# Tuning a nanobody against a deazaflavin-dependent nitroreductase

The target is a deazaflavin-dependent nitroreductase family protein from Mycobacteriales, possibly a single domain of it. All structures here are computed, and every effect on binding is a prediction drawn from the modelled interface, not a measurement.

Target sequence: MIKEFRENAGKVAGAYAGVDLILLTTIGAKSGKPHTTPLGPCYRGDTMYVSSFIEDKYPAWWYNIKANPQVRIEFRNKTHQGAGKVLEGVDYDEFAAWVLANNPLLADFQSKVERPIPLVVLTIAGEG

Starting nanobody: QVQLVESGGGSVQAGGSLRLSCAASGTISSIFMIGWFRQAPGKEREGVAALTSTGRIPYYADSVKGRFTVSLDNAKNTVYLQMNSLKPEDTALYYCAALRPGDTPYFPPGNIDYWGQGTQVTVSA

This is the structural model for those sequences.
């Protein structure tokens, strides 16, 4: 998927061709080495956020962002520096309520699992 | 392990209808999305329709929207593809496919965990 993403300006073939993915690169919490994962970005207005559909654990990039918020975001044919914010506490509760009301796929997934879905807000550097 | 067995393929005239079935067995609780791909001779396998394992969120390729309906019978662990207003362009080998949970909901052929053997659909002009 990563190779196909980079060779095709961020587009990948499949049932839902035309779904734009990002490549999120985080700094390993223990190793200090880069870790790259393809993710489907979601939006609340202009705010970009990401989640995961893994049922039994939080993903490595979630832990990495908690330890070091510095990220790299590849989208289409551009690479951006940015930051991730793991939502917790009251900020999580407010944002999650909105997500469950407005994002049917994540709401459907949350109904399947007891673990609260991870929510991370992504910000691209130099955009304000 | 998940096993997927398709049935319901056949030959029809253009404008006709067919209903494909995909019976799922094994560790089906581990499935996040299930759906249909097709492959015409000499072409790449393409996505047709899919839905989440709860049966609530369907997705369709633009070429089949309004003509095809995907649905799930939880009691039988069976996914259906109702194909109406069939065209010769719909002639293909149709595959059932299933995806385990992961970081992305994207359902591309290279990301599919389980495939069926396929069922042939032939639409005559």
């Amino acid at each position: 998927m990563i190779k196909e993403f980079r060779e095709n300006a961020g587009k990948v073939a499949g049932a839902y061709a035309g779904v734009d993915l990002i490549l999120l690169t985080t700094i390993g919490a223990k190793s200090g080495k880069p870790h790259t994962t393809p993710l489907g970005p979601c939006y609340r207005g202009d705010t970009m956020y990401v989640s995961s559909f893994i049922e039994d654990k939080y993903p490595a990039w979630w832990y990495n962002i908690k330890a070091n918020p510095q990220v790299r975001i590849e989208f289409r044919n551009k690479t951006h520096q940015g930051a991730g914010k793991v939502l917790e506490g009251v900020d999580y509760d407010e944002f999650a309520a909105w997500v469950l009301a407005n994002n049917p796929l994540l709401a459907d997934f949350q109904s399947k699992v007891e673990r609260p879905i991870p929510l991370v807000v992504l910000t691209i550097a130099g955009e304000g | 392990q998940v096993q997927l067995v398709e049935s319901g393929g056949g030959s029809v005239q253009a404008g006709g209808s067919l209903r494909l079935s995909c019976a799922a067995s094994g560790t089906i609780s581990s499935i996040f999305m299930i759906g249909w791909f097709r492959q015409a001779p000499g072409k790449e396998r393409e996505g047709v329709a899919a839905l989440t394992s709860t049966g609530r969120i369907p997705y369709y390729a633009d070429s089949v929207k309004g003509r095809f309906t995907v649905s799930l019978d939880n009691a039988k662990n069976t996914v259906y593809l109702q194909m109406n207003s069939l065209k010769p362009e719909d002639t293909a080998l149709y595959y059932c496919a299933a995806l385990r949970p992961g970081d992305t909901p994207y359902f591309p052929p290279g990301n599919i965990d389980y495939w069926g053997q396929g069922t042939q659909v032939t639409v005559s002009a």

Numbering runs sequentially along each chain, without an antibody scheme. The nanobody's CDR1 touches target residues F53, F109 and K112, while CDR2 lies against the helix bearing the target's P104, D108 and S111. CDR3 spreads across the target's A13–V19 loop, the strand at T37–L39 and the S52–E55 loop. Each variant is built on the best design so far, called the baseline, and compared with it.

## CDR3 and the helix-facing loops

The first variant is P105→A in CDR3, where the proline rests on the target's F53 and L105. Predicted binding is improved, and the change enters the baseline. Alanine keeps both contacts, so the contacts alone do not explain the gain. Removing the proline ring may let the loop settle more comfortably.

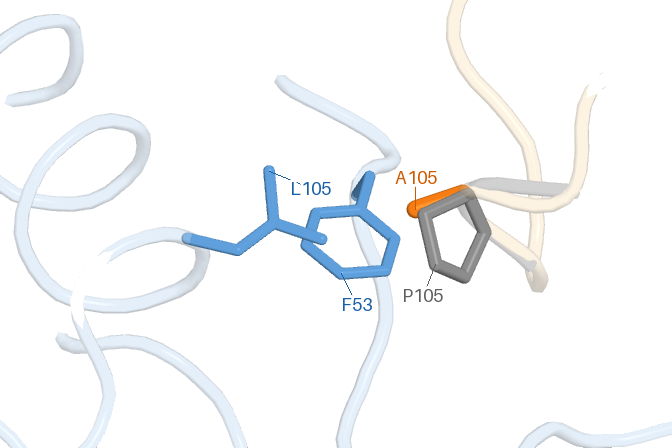
P105→A beside target F53 and L105, with the old side chain gray, the new one orange and target residues blue. The close-ups each come from a single predicted structure, whose polar contacts are dashed; the text counts only contacts that most of the models share.

R56→T changes a CDR2 arginine that forms a salt bridge with the target's D108 and a hydrogen bond with its S111. Predicted affinity falls sharply, and the baseline stays. The model cannot place this variant with confidence. Threonine is short and neutral, so it probably can neither pair with the acid's charge nor reach the serine.

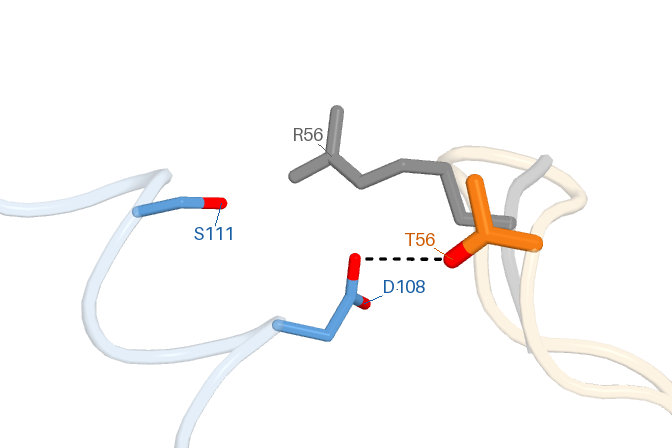
R56→T with target D108 and S111.

I31→V and T104→L come together. In CDR1, I31 hydrogen-bonds through its backbone to the target's K112, and in CDR3, T104 touches the target's L39. The pair outperforms the baseline by a wide margin in silico, and both changes are kept.

Valine retains the backbone bond, leucine reaches the target's M1 and P38 as well as L39, and the binder's framework F37 picks up contact with the target's A15. Better coverage of a hydrophobic patch by leucine is a plausible explanation, although neither change is tested alone.

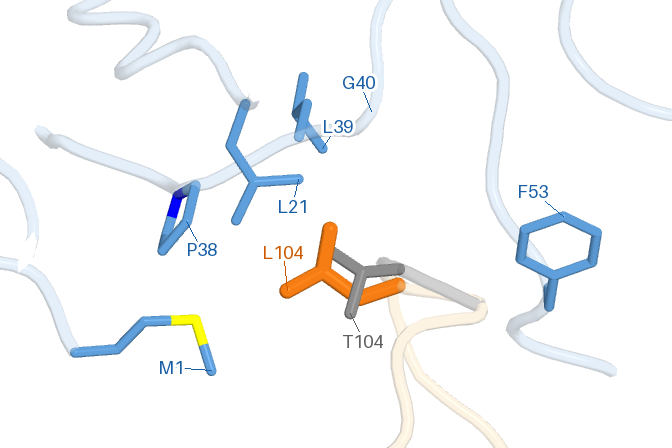
T104→L among target M1, L21, P38, L39, G40 and F53.

In CDR2, T52→E replaces a threonine that hydrogen-bonds to the target's D108. This variant scores far below the baseline and is dropped. No reliable complex emerges. Glutamate would put a longer, negative side chain beside an aspartate, likely trading a hydrogen bond for repulsion.

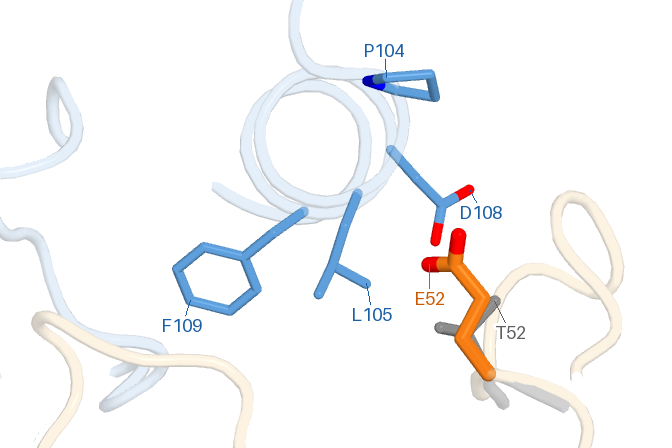
T52→E laid onto the baseline's pose, near target P104, L105, D108 and F109.

The next variant combines I57→K with F107→W. The CDR2 isoleucine lies on the target's P104 and D108, and the CDR3 phenylalanine on its A15 and Y16. Predicted binding is greatly reduced, so neither change is adopted. With the binding mode uncertain, the two effects cannot be separated. Lysine may fit the isoleucine's place poorly despite the nearby acid, or tryptophan may be too bulky.

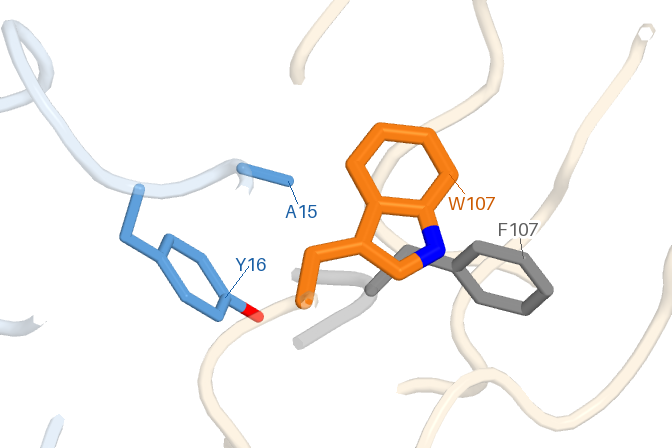
F107→W beside target A15 and Y16.

F107→D alters the same ring on the target's A15 and Y16, this time alone. It badly underperforms in silico and is discarded. The model finds no convincing arrangement for the complex. Aspartate offers little nonpolar surface, and burying its charge against these residues would probably be costly.

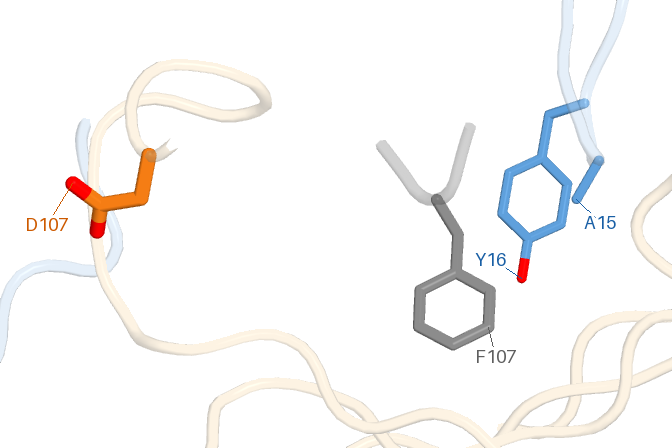
F107→D laid onto the baseline's pose, beside target A15 and Y16.

G102→F adds a side chain where CDR3 makes backbone-to-backbone hydrogen bonds with the target's F53 and I54. Predicted affinity drops steeply, and glycine stays. The variant has no dependable docked structure. Glycine lets two backbones approach closely and adopts angles that other residues resist, and a phenyl ring probably interferes with one or both.

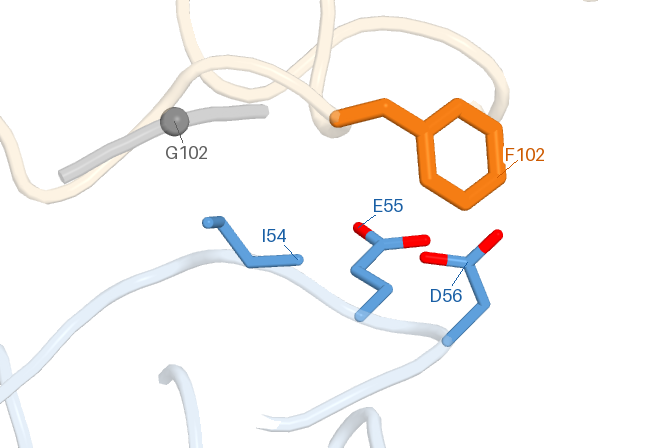
G102→F laid onto the baseline's pose, near target I54, E55 and D56.

I57→T is paired with A105→P, which restores the original proline. In the baseline, I57 contacts the target's P104 and D108, and A105 its F53 and L105. The variant scores below the baseline and is set aside.

Threonine swaps the isoleucine's packing for a hydrogen bond to D108, while proline keeps the alanine's partners. The binder's F32 and T52 gain contacts, and its Y106 loses the target's V12 while gaining G40. The binder's R56 also loses its salt bridge. That loss could contribute, as could the return to proline, which fared less well than alanine earlier.

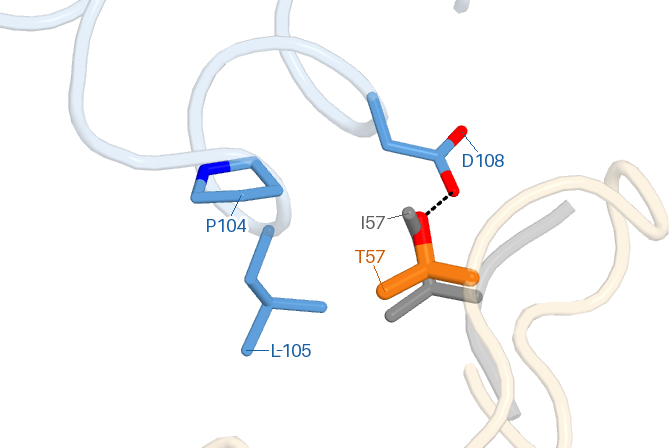
I57→T with target P104, L105 and D108.

I57→G removes the side chain lying on the target's P104 and D108 altogether. Predicted binding is much reduced, and the baseline keeps isoleucine. The model no longer settles on a trustworthy pose. Glycine probably leaves a gap against the helix and may loosen the loop that carries the binder's R56.

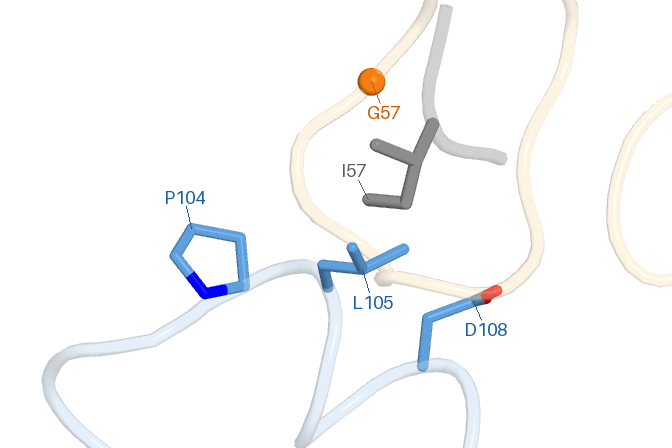
I57→G laid onto the baseline's pose, near target P104, L105 and D108.

## CDR1 and the aromatic contacts

V31→W changes a CDR1 residue whose backbone hydrogen-bonds to the target's K112. It scores far below the baseline, so valine remains. How this variant would dock is unclear. Tryptophan could in principle make the same backbone bond, which suggests that its bulk crowds the interface or reshapes the loop.

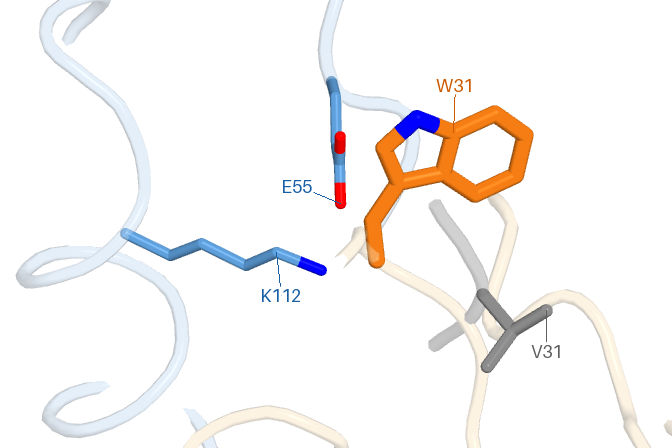
V31→W laid onto the baseline's pose, near target E55 and K112.

Nearby, S29→R replaces a serine that also bonds to the target's K112 through its backbone. Predicted binding is essentially unchanged, and the baseline retains serine. Arginine preserves the bond and adds no contact, so its side chain probably points into solvent. A backbone contact can tolerate a large substitution if there is room for it.

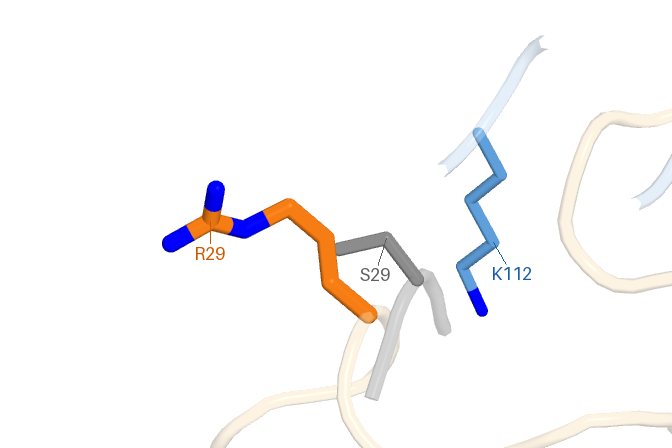
S29→R with target K112.

P109→F targets a CDR3 proline that sits against the target's G14. Predicted affinity falls a long way, and the change is not kept. The modelled placement is unreliable. Proline may hold this part of the loop in shape, or the larger ring may not fit so near the target's backbone.

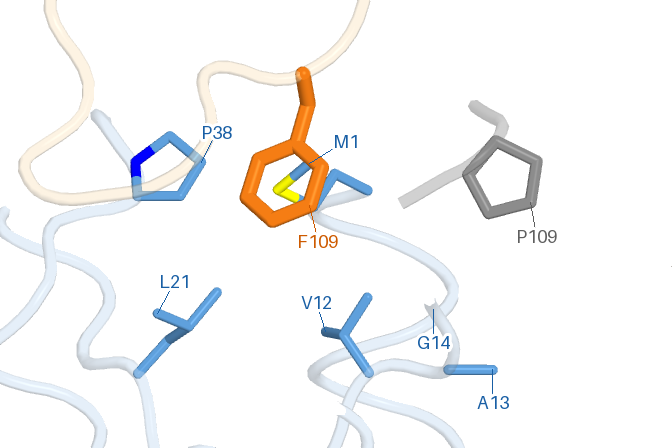
P109→F laid onto the baseline's pose, near target M1, V12, A13, G14, L21 and P38.

T52→S and Y59→W are made together in CDR2, where T52 hydrogen-bonds to the target's D108 and Y59 leans on its Y16. The combination heavily underperforms in silico and is dropped. It yields no credible pose to inspect. Serine keeps a hydroxyl but lacks the methyl that may orient it, while tryptophan needs more room than tyrosine, so either could be responsible.

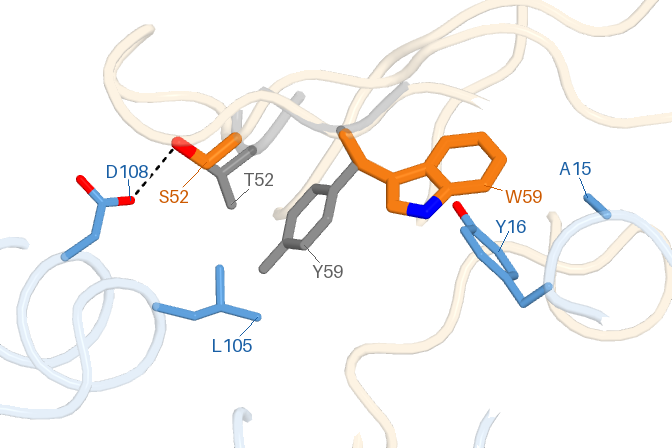
T52→S and Y59→W with target A15, Y16, L105 and D108.

F32→L changes the CDR1 ring that nestles against the target's F53 and F109. Predicted affinity rises, and leucine joins the baseline. It touches the same two phenylalanines, so no new partner explains the result. A smaller, flexible hydrophobic side chain may simply fit against them better.

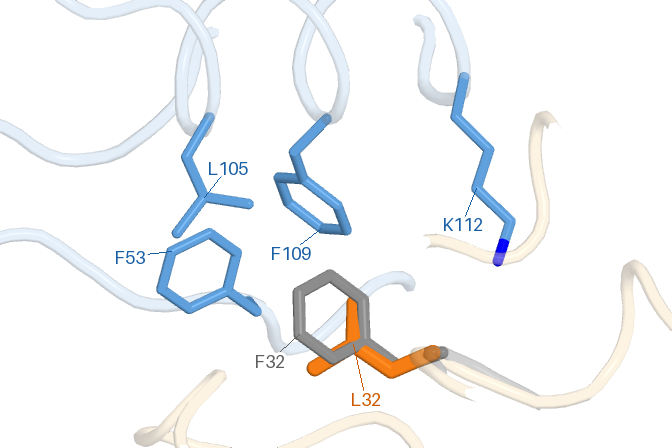
F32→L among target F53, L105, F109 and K112.

## The CDR3 and CDR2 contact surfaces

A105→G and P109→V alter CDR3 at two points. A105 contacts the target's F53 and L105, whereas P109 now only grazes its A15. Predicted binding is strongly reduced, and both changes are left behind. The model gives no firm picture of the complex. One change removes a packing methyl and the other a rigid ring, so together they may leave the loop too flexible.

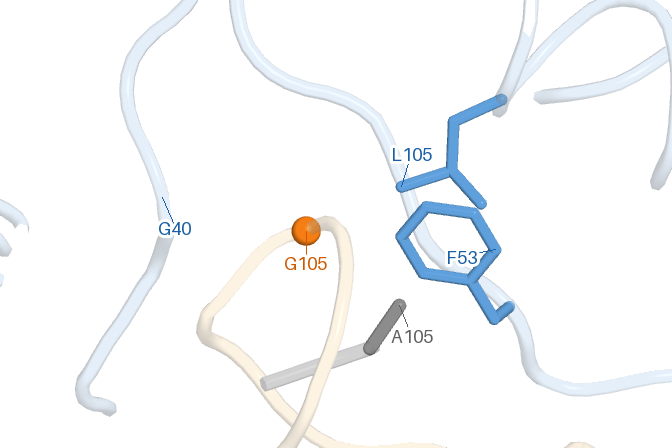
A105→G laid onto the baseline's pose, near target G40, F53 and L105.

R56→S returns to the arginine that salt-bridges the target's D108 and hydrogen-bonds to its S111. The variant scores far below the baseline, so arginine stays. Serine does hydrogen-bond to D108, but the charge pairing and the S111 bond are gone. Taken with the threonine result, this suggests that a short hydroxyl side chain cannot replace arginine's reach and charge.

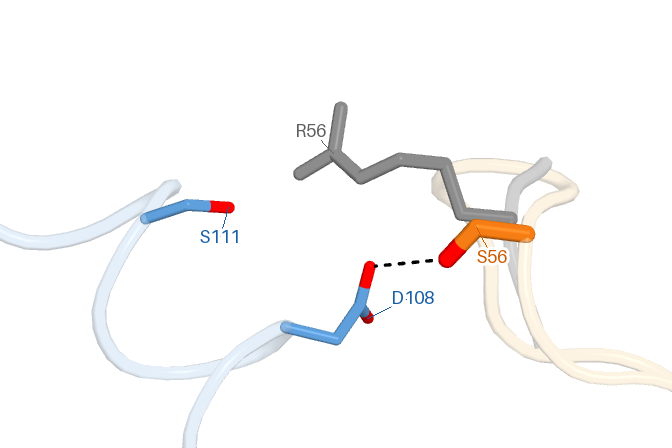
R56→S with target D108 and S111.

Y59→R replaces the CDR2 tyrosine resting on the target's Y16. Predicted affinity holds about level, and the baseline keeps tyrosine. Arginine also lies against Y16, and the binder's Y106 gains packing and a hydrogen bond to the backbone of the target's G14, with no net benefit. Arginine's long chain and flat charged group can apparently stand in for the ring.

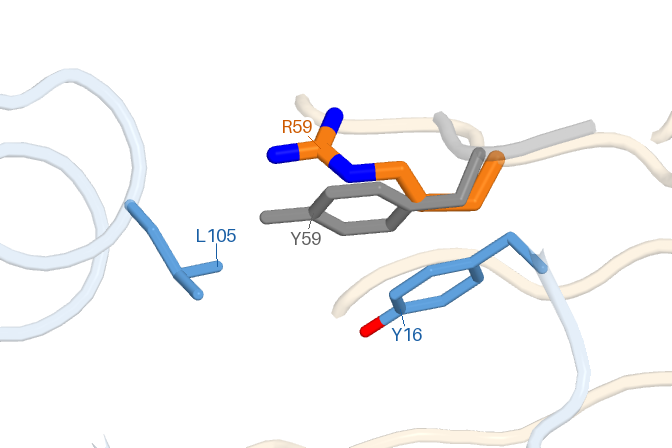
Y59→R near target Y16 and L105.

I57→T appears again, now with L104→F. I57 touches the target's P104 and D108, and the binder's L104 by now contacts the target's M1, L21, P38 and L39. This variant underperforms markedly in silico and is not carried forward.

Threonine keeps the P104 contact and hydrogen-bonds to D108, which the binder's T52 now also packs against. Phenylalanine loses L21, and the binder's neighboring D103 loses its hydrogen bond to the target's S52. The rigid ring may displace CDR3, but the threonine could share the blame.

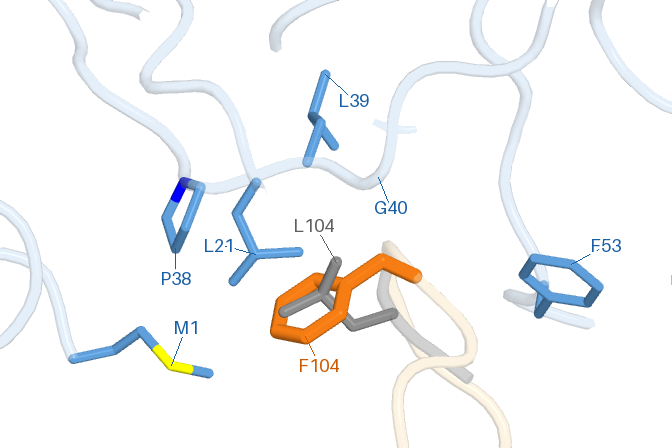
L104→F among target M1, L21, P38, L39, G40 and F53.

## The assembled interface

The best design carries I31→V, F32→L, T104→L and P105→A. Its predicted binding is much improved over the start, and its interface is modelled with confidence.

Final nanobody: QVQLVESGGGSVQAGGSLRLSCAASGTISSVLMIGWFRQAPGKEREGVAALTSTGRIPYYADSVKGRFTVSLDNAKNTVYLQMNSLKPEDTALYYCAALRPGDLAYFPPGNIDYWGQGTQVTVSA

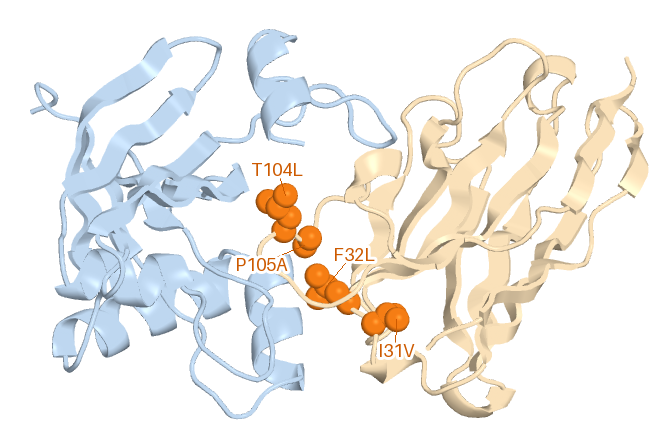
The final complex, with the target pale blue, the binder pale orange and the changed side chains as orange spheres.

## What this target wants from a binder

At the target's D108, the predictions favor a polar network: the binder's R56 supplies a long, positive side chain, and T52 and T54 add hydrogen bonds. The binder's I57 provides hydrophobic packing alongside. An acid at 52, a short hydroxyl at 56 and glycine at 57 all sharply reduce predicted binding.

On the nonpolar surfaces, the predictions favor modest aliphatic side chains. Leucine at binder position 32 meets the target's F53 and F109, and alanine at 105 meets its F53 and L105. Leucine at 104, adopted together with valine at 31, covers the target's M1, L21, P38 and L39.

In CDR3, the models favor keeping G102 for backbone pairing, along with F107 and P109, which may support the loop even though neither makes a substantial contact in the final model. The binder's D103 bonds to the target's S52 and W61 but is never varied. Binder positions 29 and 59 accept arginine without predicted gain. Extra bulk is the recurring thing to avoid, since every variant that introduces phenylalanine or tryptophan, alone or with another change, scores far below its baseline.